# Reading an antibody interface on Yaf9

The surface this antibody covers is mostly β-sheet, with loops at its margins and a mix of aromatic and charged side chains. It belongs to Yaf9, the AF-9 homolog of *Schizosaccharomyces pombe*, and the binder is an Fv made of VH and VL domains.

Target sequence: MAPNTRVSKCQISRPILVGNDAKPLTKEEKEKAPTDHTHTWRIFVEGVDGEDISKWVRKVVFKLHDTYNNPTRTIESPPFEVIETGWGEFDIMVRIFFAPEAHEKALTFYHHLKLHPYGPRMEEMKASGGLVESVQYEEIVFNEPFEYTYKLLSQNPIGDGHGLAVESEPDHPFSQQLEQDEADKLDFAIQEVKKTIEMYKQQVQSLQGQKSSTPVE

Starting Fv: VH: QVQLVQSGAEVKKPGASVKVSCKASGYTFTSPNMNWVRQAPGQGLEWIGVINPNKGSTNLDRKFKDRVTITVDKSTSTAYMELSSLRSEDTAVYYCARGEVTITVGSDAFDIWGQGTLVTVSS VL: EIVLTQSPATLSLSPGERATLSCRASQSVEHTDDSYMNWFQQKPGQPPKLLIHWASNRATGVPSRFSGSGSGTDFTLTISSLEPEDFAVYFCQQYSDWPYTFGGGTKVEIK

Structure prediction before any mutation:
């Protein structure tokens, strides 16, 4: 069994969306919700442009306000989301866990739950009946990942990485010729994906109501 | 050389405000989060809150709720913590500390601290 | 909020001796197989210095005489053979849940 070692001088990135949407409860929904709740909301972690992130994300843990029953919510398969009702805006701790074979510790994000129309798109949100979105574009960077993660992400080139390390040791599990062929193919795929992701970053920002490099909060 | 350099000691009266600065150098300021922690004389450490320098979003300990504002100036690579309505129990050394790079797998947190800023609140 | 209780409050030891420091959390700070516990060293007039993260991983540049262990609610920092520079105050810190919290500290002093 070949050892699982880090790939030197390698960075691979993957884009994700972290955010929430919300809307006021309908009359029917209010009858089923706690008396003081006013909105339904959904916190999520998802891929950009339909990418299936479950290939490299094992689970997502959402830590809600301590007033919720079982406020630590563990989601082990897509969609990585929690749907709830409530009345207040608060911060949600979002932890992303990787496969055990990746040998990487979880990443932690903080998301401020938005229920009420806000920001430059406030009037648009009010006109839509209070439909609110607060979504951040994030690029997860794997710095010198283990070979497991390197191979997994290289076979799924949506996402962005820096150049791949060239293996020079003759007894590595890959031959030098096969490694060069794979590296050439991956480098080309990475460049094509970088172009696509840049286009998509601009598209995501437009959907969030502005053309800046940062989402509206 | 990675470092965090804080503003100098302050003496304040109860009810005033203080704004402590933390200038970062030697790394990409916007990548890791920035934490604020305080330590009263002879006491343990108390976390105040965190800011994402790129997004400007914050999470604050409830104890400081409406009295703390944490901000950044990306152009100077400087974080700020402002504490208002000062009380004598706010006398402490205030630290900034570099947090996790929220988007980078394998980063360390609380690995680099500022030298501390003594804030003394006396009548 | 998660309360961290450190014991003992003070350890009086000589250089070369083994130091064992305890930290107990009021709630589990473990998710899956990972414990969200840091250990810091602090000397007078200095900021804290990170020693251990994720309960057992030495931070960059930390000598191998420092080791962390434990899971769930019970954690231990061990200094296998005290050096003169190791006489300081040691804090544990959890980052499992907001607010992040610190233990009260254990002072390791020269006997």

Every structure and change in binding here is computed, not measured. Numbering runs sequentially along each chain, without an antibody numbering scheme. Binder residues carry VH or VL, and all others belong to the target. Each design builds on the running best, initially the starting Fv.

## 1. VL W54→E + VL S96→E

Introducing VL W54→E + VL S96→E is predicted to lower binding. In the starting Fv, VL W54 rests against target K105, and the backbone of VL S96 hydrogen-bonds to R95. The variant yields no reliable docking arrangement, so contacts cannot explain the loss or assign it to either glutamate. The starting Fv stays.

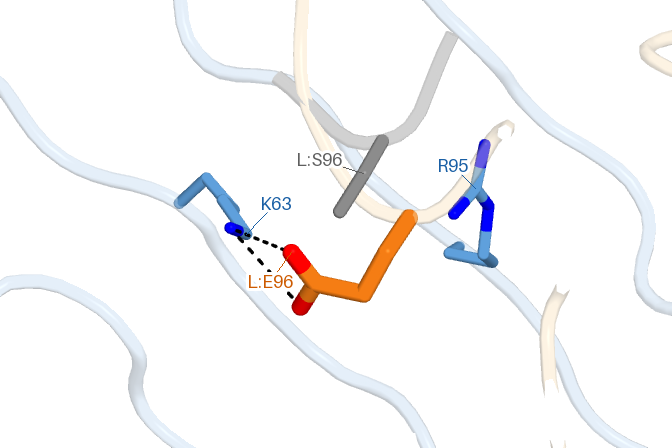
VL S96→E with target K63 and R95, showing the old side chain in gray, the new in orange and target residues in blue. Here and below, any dashes link polar atoms that lie close in one sampled model; some don't hold up in repeat predictions, and the text doesn't count them.

## 2. VH T104→L + VL W54→Y

For VH T104→L + VL W54→Y, the prediction is essentially no change from the running best. VH T104 only grazes L107 and V141, whereas leucine settles against V141 and S175. VL Y54 lies against K105 as tryptophan did, one aromatic standing in for another. Contacts appear at E182 and A183 while packing on D91 disappears, perhaps an even trade. Neither substitution is kept.

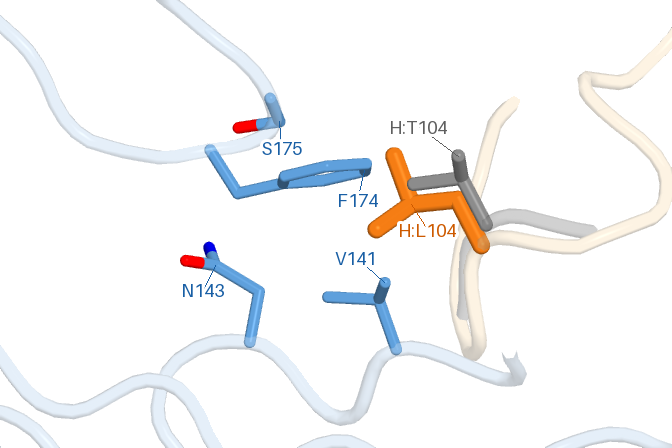
VH T104→L with target V141, N143, F174 and S175, the old binder overlaid on the new pose.

## 3. VL D34→Y + VL W54→D

Introducing VL D34→Y + VL W54→D greatly increases predicted affinity. The salt bridge to K105 passes from VL position 34 to the new VL D54, while VL Y34 spreads across the loop of H103, E104 and K105. Elsewhere, VH S57 engages Y110, and some packing on D91 and R95 is lost.

Lysine has a charged tip on a hydrocarbon stem, and the exchange may place its acidic and aromatic partners more comfortably. The substitutions share the credit, and both carry forward.

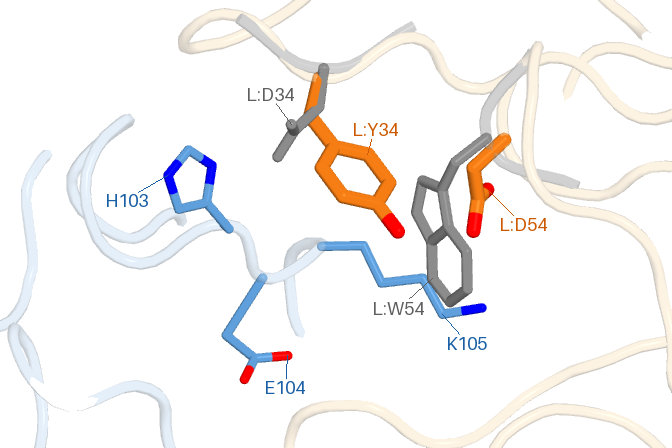
VL D34→Y + VL W54→D with target H103, E104 and K105, the old binder overlaid on the new pose.

## 4. VH V105→F

By the model's reckoning, the VH V105→F variant binds about as well as the running best. Valine nestles among F98, E104, L107 and F142 and pairs its backbone with that of V141. Phenylalanine instead lies against R6, with a backbone hydrogen bond to N143. The ring may be too large for valine's niche yet find compensation nearby. Valine stays.

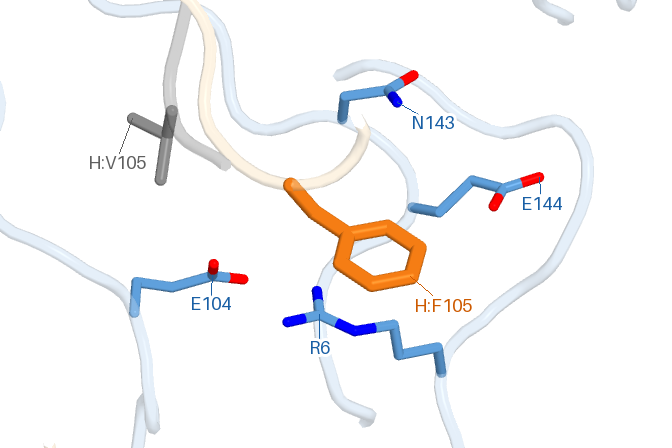
VH V105→F with target R6, E104, N143 and E144, the old binder overlaid on the new pose.

## 5. VH N59→L

On this prediction, VH N59→L would make binding little different. Asparagine and leucine are similar in size, and both lean on Y110, so the more hydrophobic side chain finds no new partner. Elsewhere, hydrogen bonds form with Q208 while VH S57 lets go of Y110. The substitution is dropped.

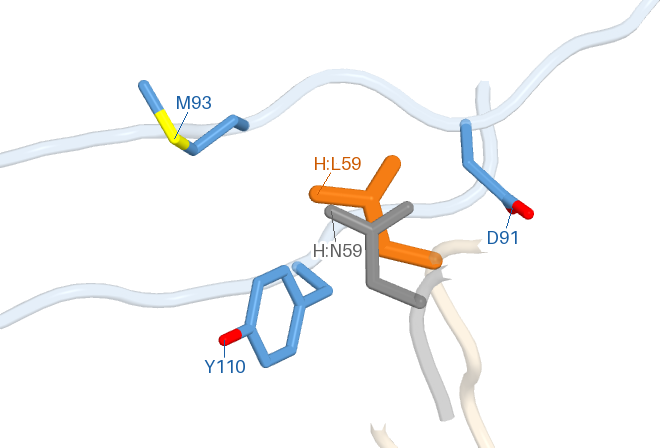
VH N59→L with target D91, M93 and Y110.

## 6. VH N59→F

Introducing VH N59→F is expected to raise binding. Phenylalanine keeps asparagine's contact with Y110 and also reaches K63, D91 and M93, although VL Y100 loses its hydrogen bond to Y110. Since leucine brings no gain here, the ring's reach and flat face probably matter more than hydrophobicity alone. VH F59 joins the running best.

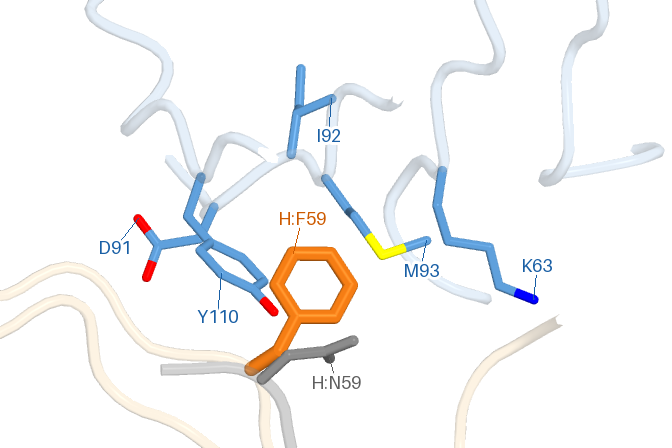
VH N59→F with target K63, D91, I92, M93 and Y110.

## 7. VL D97→Q + VL W98→Y

For VL D97→Q + VL W98→Y, the prediction is a large regression from the running best. Neutral glutamine reduces the salt bridge with K63 to a hydrogen bond. Tyrosine engages Y110 where tryptophan covered M93, and the Fv shifts on the target. Losing either the charge or the broad indole ring could be responsible. Both original residues stay.

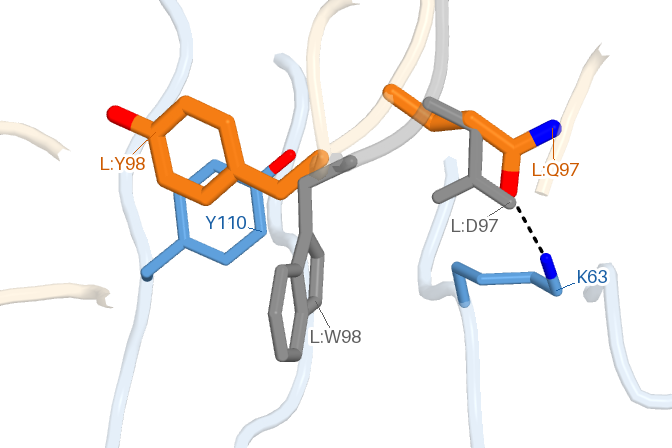
VL D97→Q + VL W98→Y with target K63 and Y110, the old binder overlaid on the new pose.

## 8. VH T28→N + VH V101→H

Introducing VH T28→N + VH V101→H leaves computed affinity about the same. VH position 28 makes no lasting target contact with either side chain, and VH position 101 only brushes L107 before and after. Such marginal involvement plausibly explains the indifference. Neither substitution is retained.

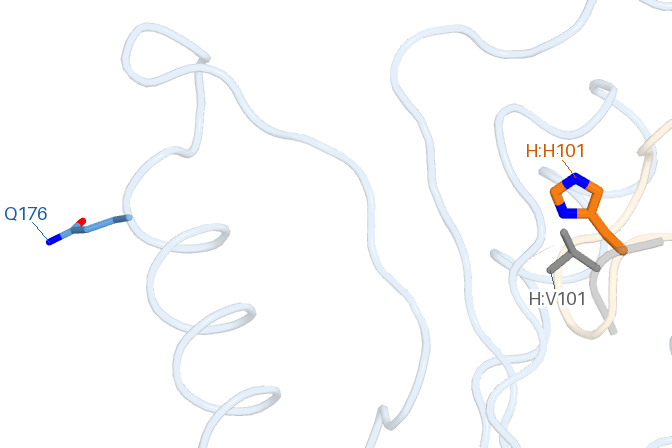
VH V101→H with target Q176.

## 9. VH K55→R + VH V101→Y

The model rates the VH K55→R + VH V101→Y variant a stronger binder than the running best. Lysine scarcely reaches Q136 and E138. Arginine lies along Q136, hydrogen-bonds to the Y137 backbone and forms a salt bridge with E138, work well suited to its broad guanidinium group.

VH Y101, like valine, merely skims L107. The contacts therefore point toward arginine, though no design isolates it. Both substitutions carry forward.

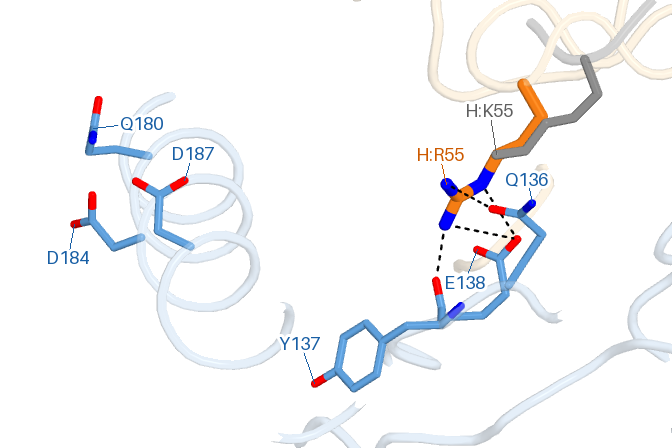
VH K55→R with target Q136, Y137, E138, Q180, D184 and D187.

## 10. VH V50→L + VH F59→V + VL Y34→E

On this prediction, VH V50→L + VH F59→V + VL Y34→E would make binding much weaker. VH L50 touches Y110 as valine did. VH V59 keeps Y110 and picks up D91 but gives up M93. VL E34 only skirts E104 and K105, where tyrosine sat closely. Thinner packing on both patches is a plausible cause, but the effects cannot be separated. The running best stands.

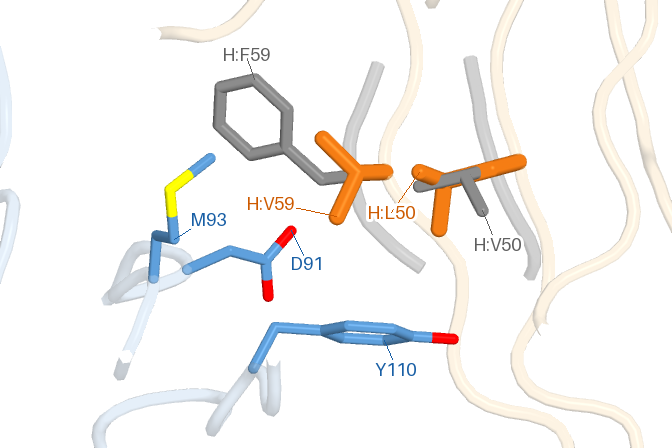
VH F59→V + VH V50→L with target D91, M93 and Y110.

## 11. VH N33→H + VH S107→Y + VL Y34→E

Introducing VH N33→H + VH S107→Y + VL Y34→E is predicted to raise binding. VH H33 presses against Y110, which asparagine hardly reached. VH Y107 meets N143 and P173, where serine only brushed K105. VL E34 trades tyrosine's E104 contact for H103 and adds a salt bridge to its packing on K105.

The same glutamate sits loosely in design 10, so its role seems to depend on the accompanying substitutions. All three are kept, with no single one proven responsible.

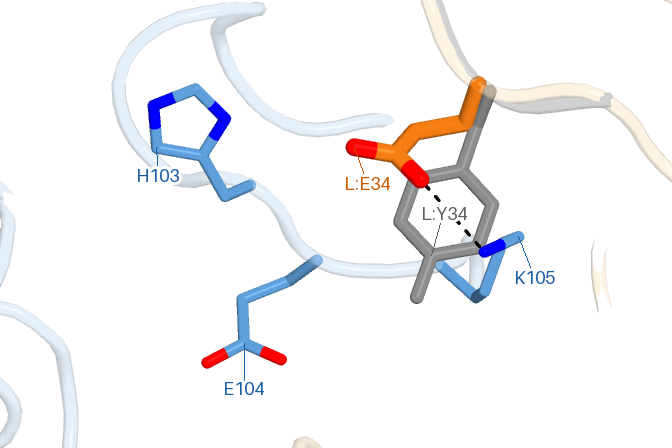
VL Y34→E with target H103, E104 and K105.

## 12. VH I103→S

For VH I103→S, the computed result is a steep drop from the running best. Isoleucine pairs backbone to backbone with V141. Serine touches V141 and hydrogen-bonds to N143, but the pairing is gone, the pose shifts, and VH V105 leaves F98 and E104.

β-branched isoleucine favors an extended backbone, so it may hold CDR-H3 in shape against the target strand. A side chain can matter even when the visible contact is through the backbone. Isoleucine stays.

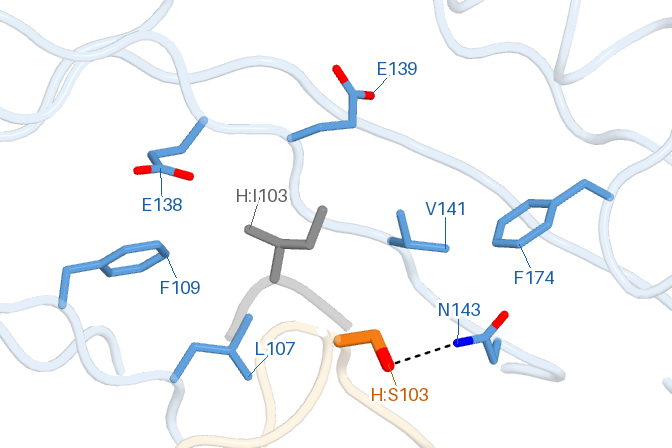
VH I103→S with target L107, F109, V141 and N143 among others, the old binder overlaid on the new pose.

## 13. VH S57→Y

Introducing VH S57→Y leaves modelled affinity roughly unchanged. Serine touches Y110 and hydrogen-bonds to its backbone. Tyrosine loses that bond but extends to H111, H112 and H172 and hydrogen-bonds to D171, as the pose shifts. The wider footprint brings no advantage, for reasons the contacts leave unclear. Serine remains.

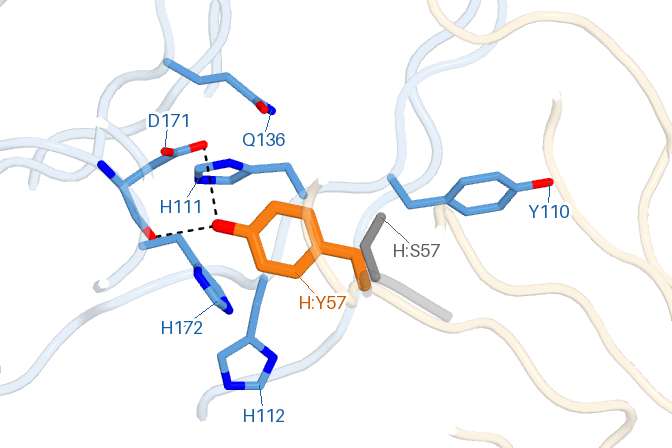
VH S57→Y with target Y110, H111, H112, Q136, D171 and H172.

## 14. VH T102→M + VL T32→F + VL Y95→E

By the model's reckoning, VH T102→M + VL T32→F + VL Y95→E gives a far weaker binder than the running best. VH M102, like threonine, only grazes L107, T108 and F109. VL F32 adds K59 and F97 to threonine's contacts with R58 and P100. VL E95 keeps the backbone hydrogen bond to R95 and gains a salt bridge with K105.

These local gains do not explain the drop. The cost may lie elsewhere, since VH E100 loses its salt bridge with R95 and VH R55 its bond to Y137. None of the substitutions is kept.

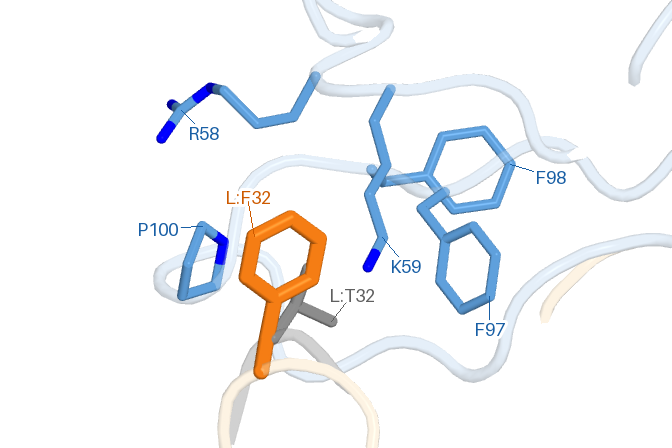
VL T32→F with target R58, K59, F97, F98 and P100.

## What Yaf9 wants from a binder

Design 11 is the overall best, predicted to bind far better than the starting Fv. It carries VH N33→H + VH K55→R + VH N59→F + VH V101→Y + VH S107→Y + VL D34→E + VL W54→D.

Final Fv: VH: QVQLVQSGAEVKKPGASVKVSCKASGYTFTSPHMNWVRQAPGQGLEWIGVINPNRGSTFLDRKFKDRVTITVDKSTSTAYMELSSLRSEDTAVYYCARGEYTITVGYDAFDIWGQGTLVTVSS VL: EIVLTQSPATLSLSPGERATLSCRASQSVEHTDESYMNWFQQKPGQPPKLLIHDASNRATGVPSRFSGSGSGTDFTLTISSLEPEDFAVYFCQQYSDWPYTFGGGTKVEIK

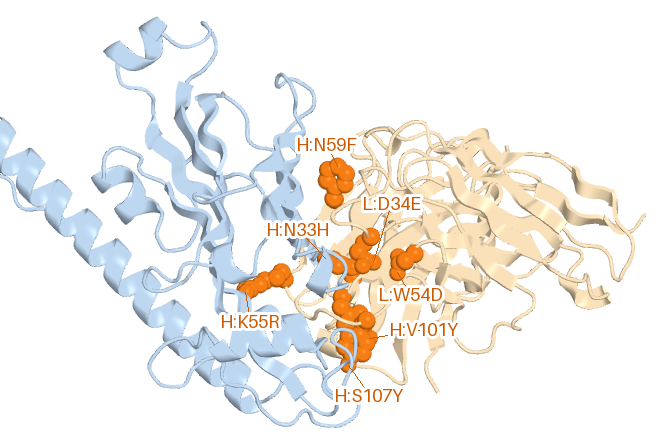
The final complex, with the target pale blue, the binder pale orange and side chains that differ from the start as orange spheres.

The predictions favor a CDR-H3 that pairs with the target strand at V141 and N143 through the backbones of VH I103 and VH V105. They favor aromatic cover over M93 and Y110, supplied by VH F59 and VL W98, with VH H33 also on Y110. Single substitutions give the clearest evidence: isoleucine beats serine at VH 103, and phenylalanine improves on asparagine at VH 59 where leucine does not.

Around that core, the favored designs match charges: VL D54 and VL E34 with K105, VL D97 with K63, VH E100 with R95, and VH R55 with E138. Tyrosine also serves at VL 34 alongside VL D54.

The predictions argue against serine at VH 103 and against the tested combinations that replace VL D97 and VL W98, shrink VH F59, or put glutamate at VL 95 or VL 96. Extra bulk at VH 57 or VH 105 earns nothing. New contacts appear most useful when the strand pairing, aromatic cover and salt bridges survive with them.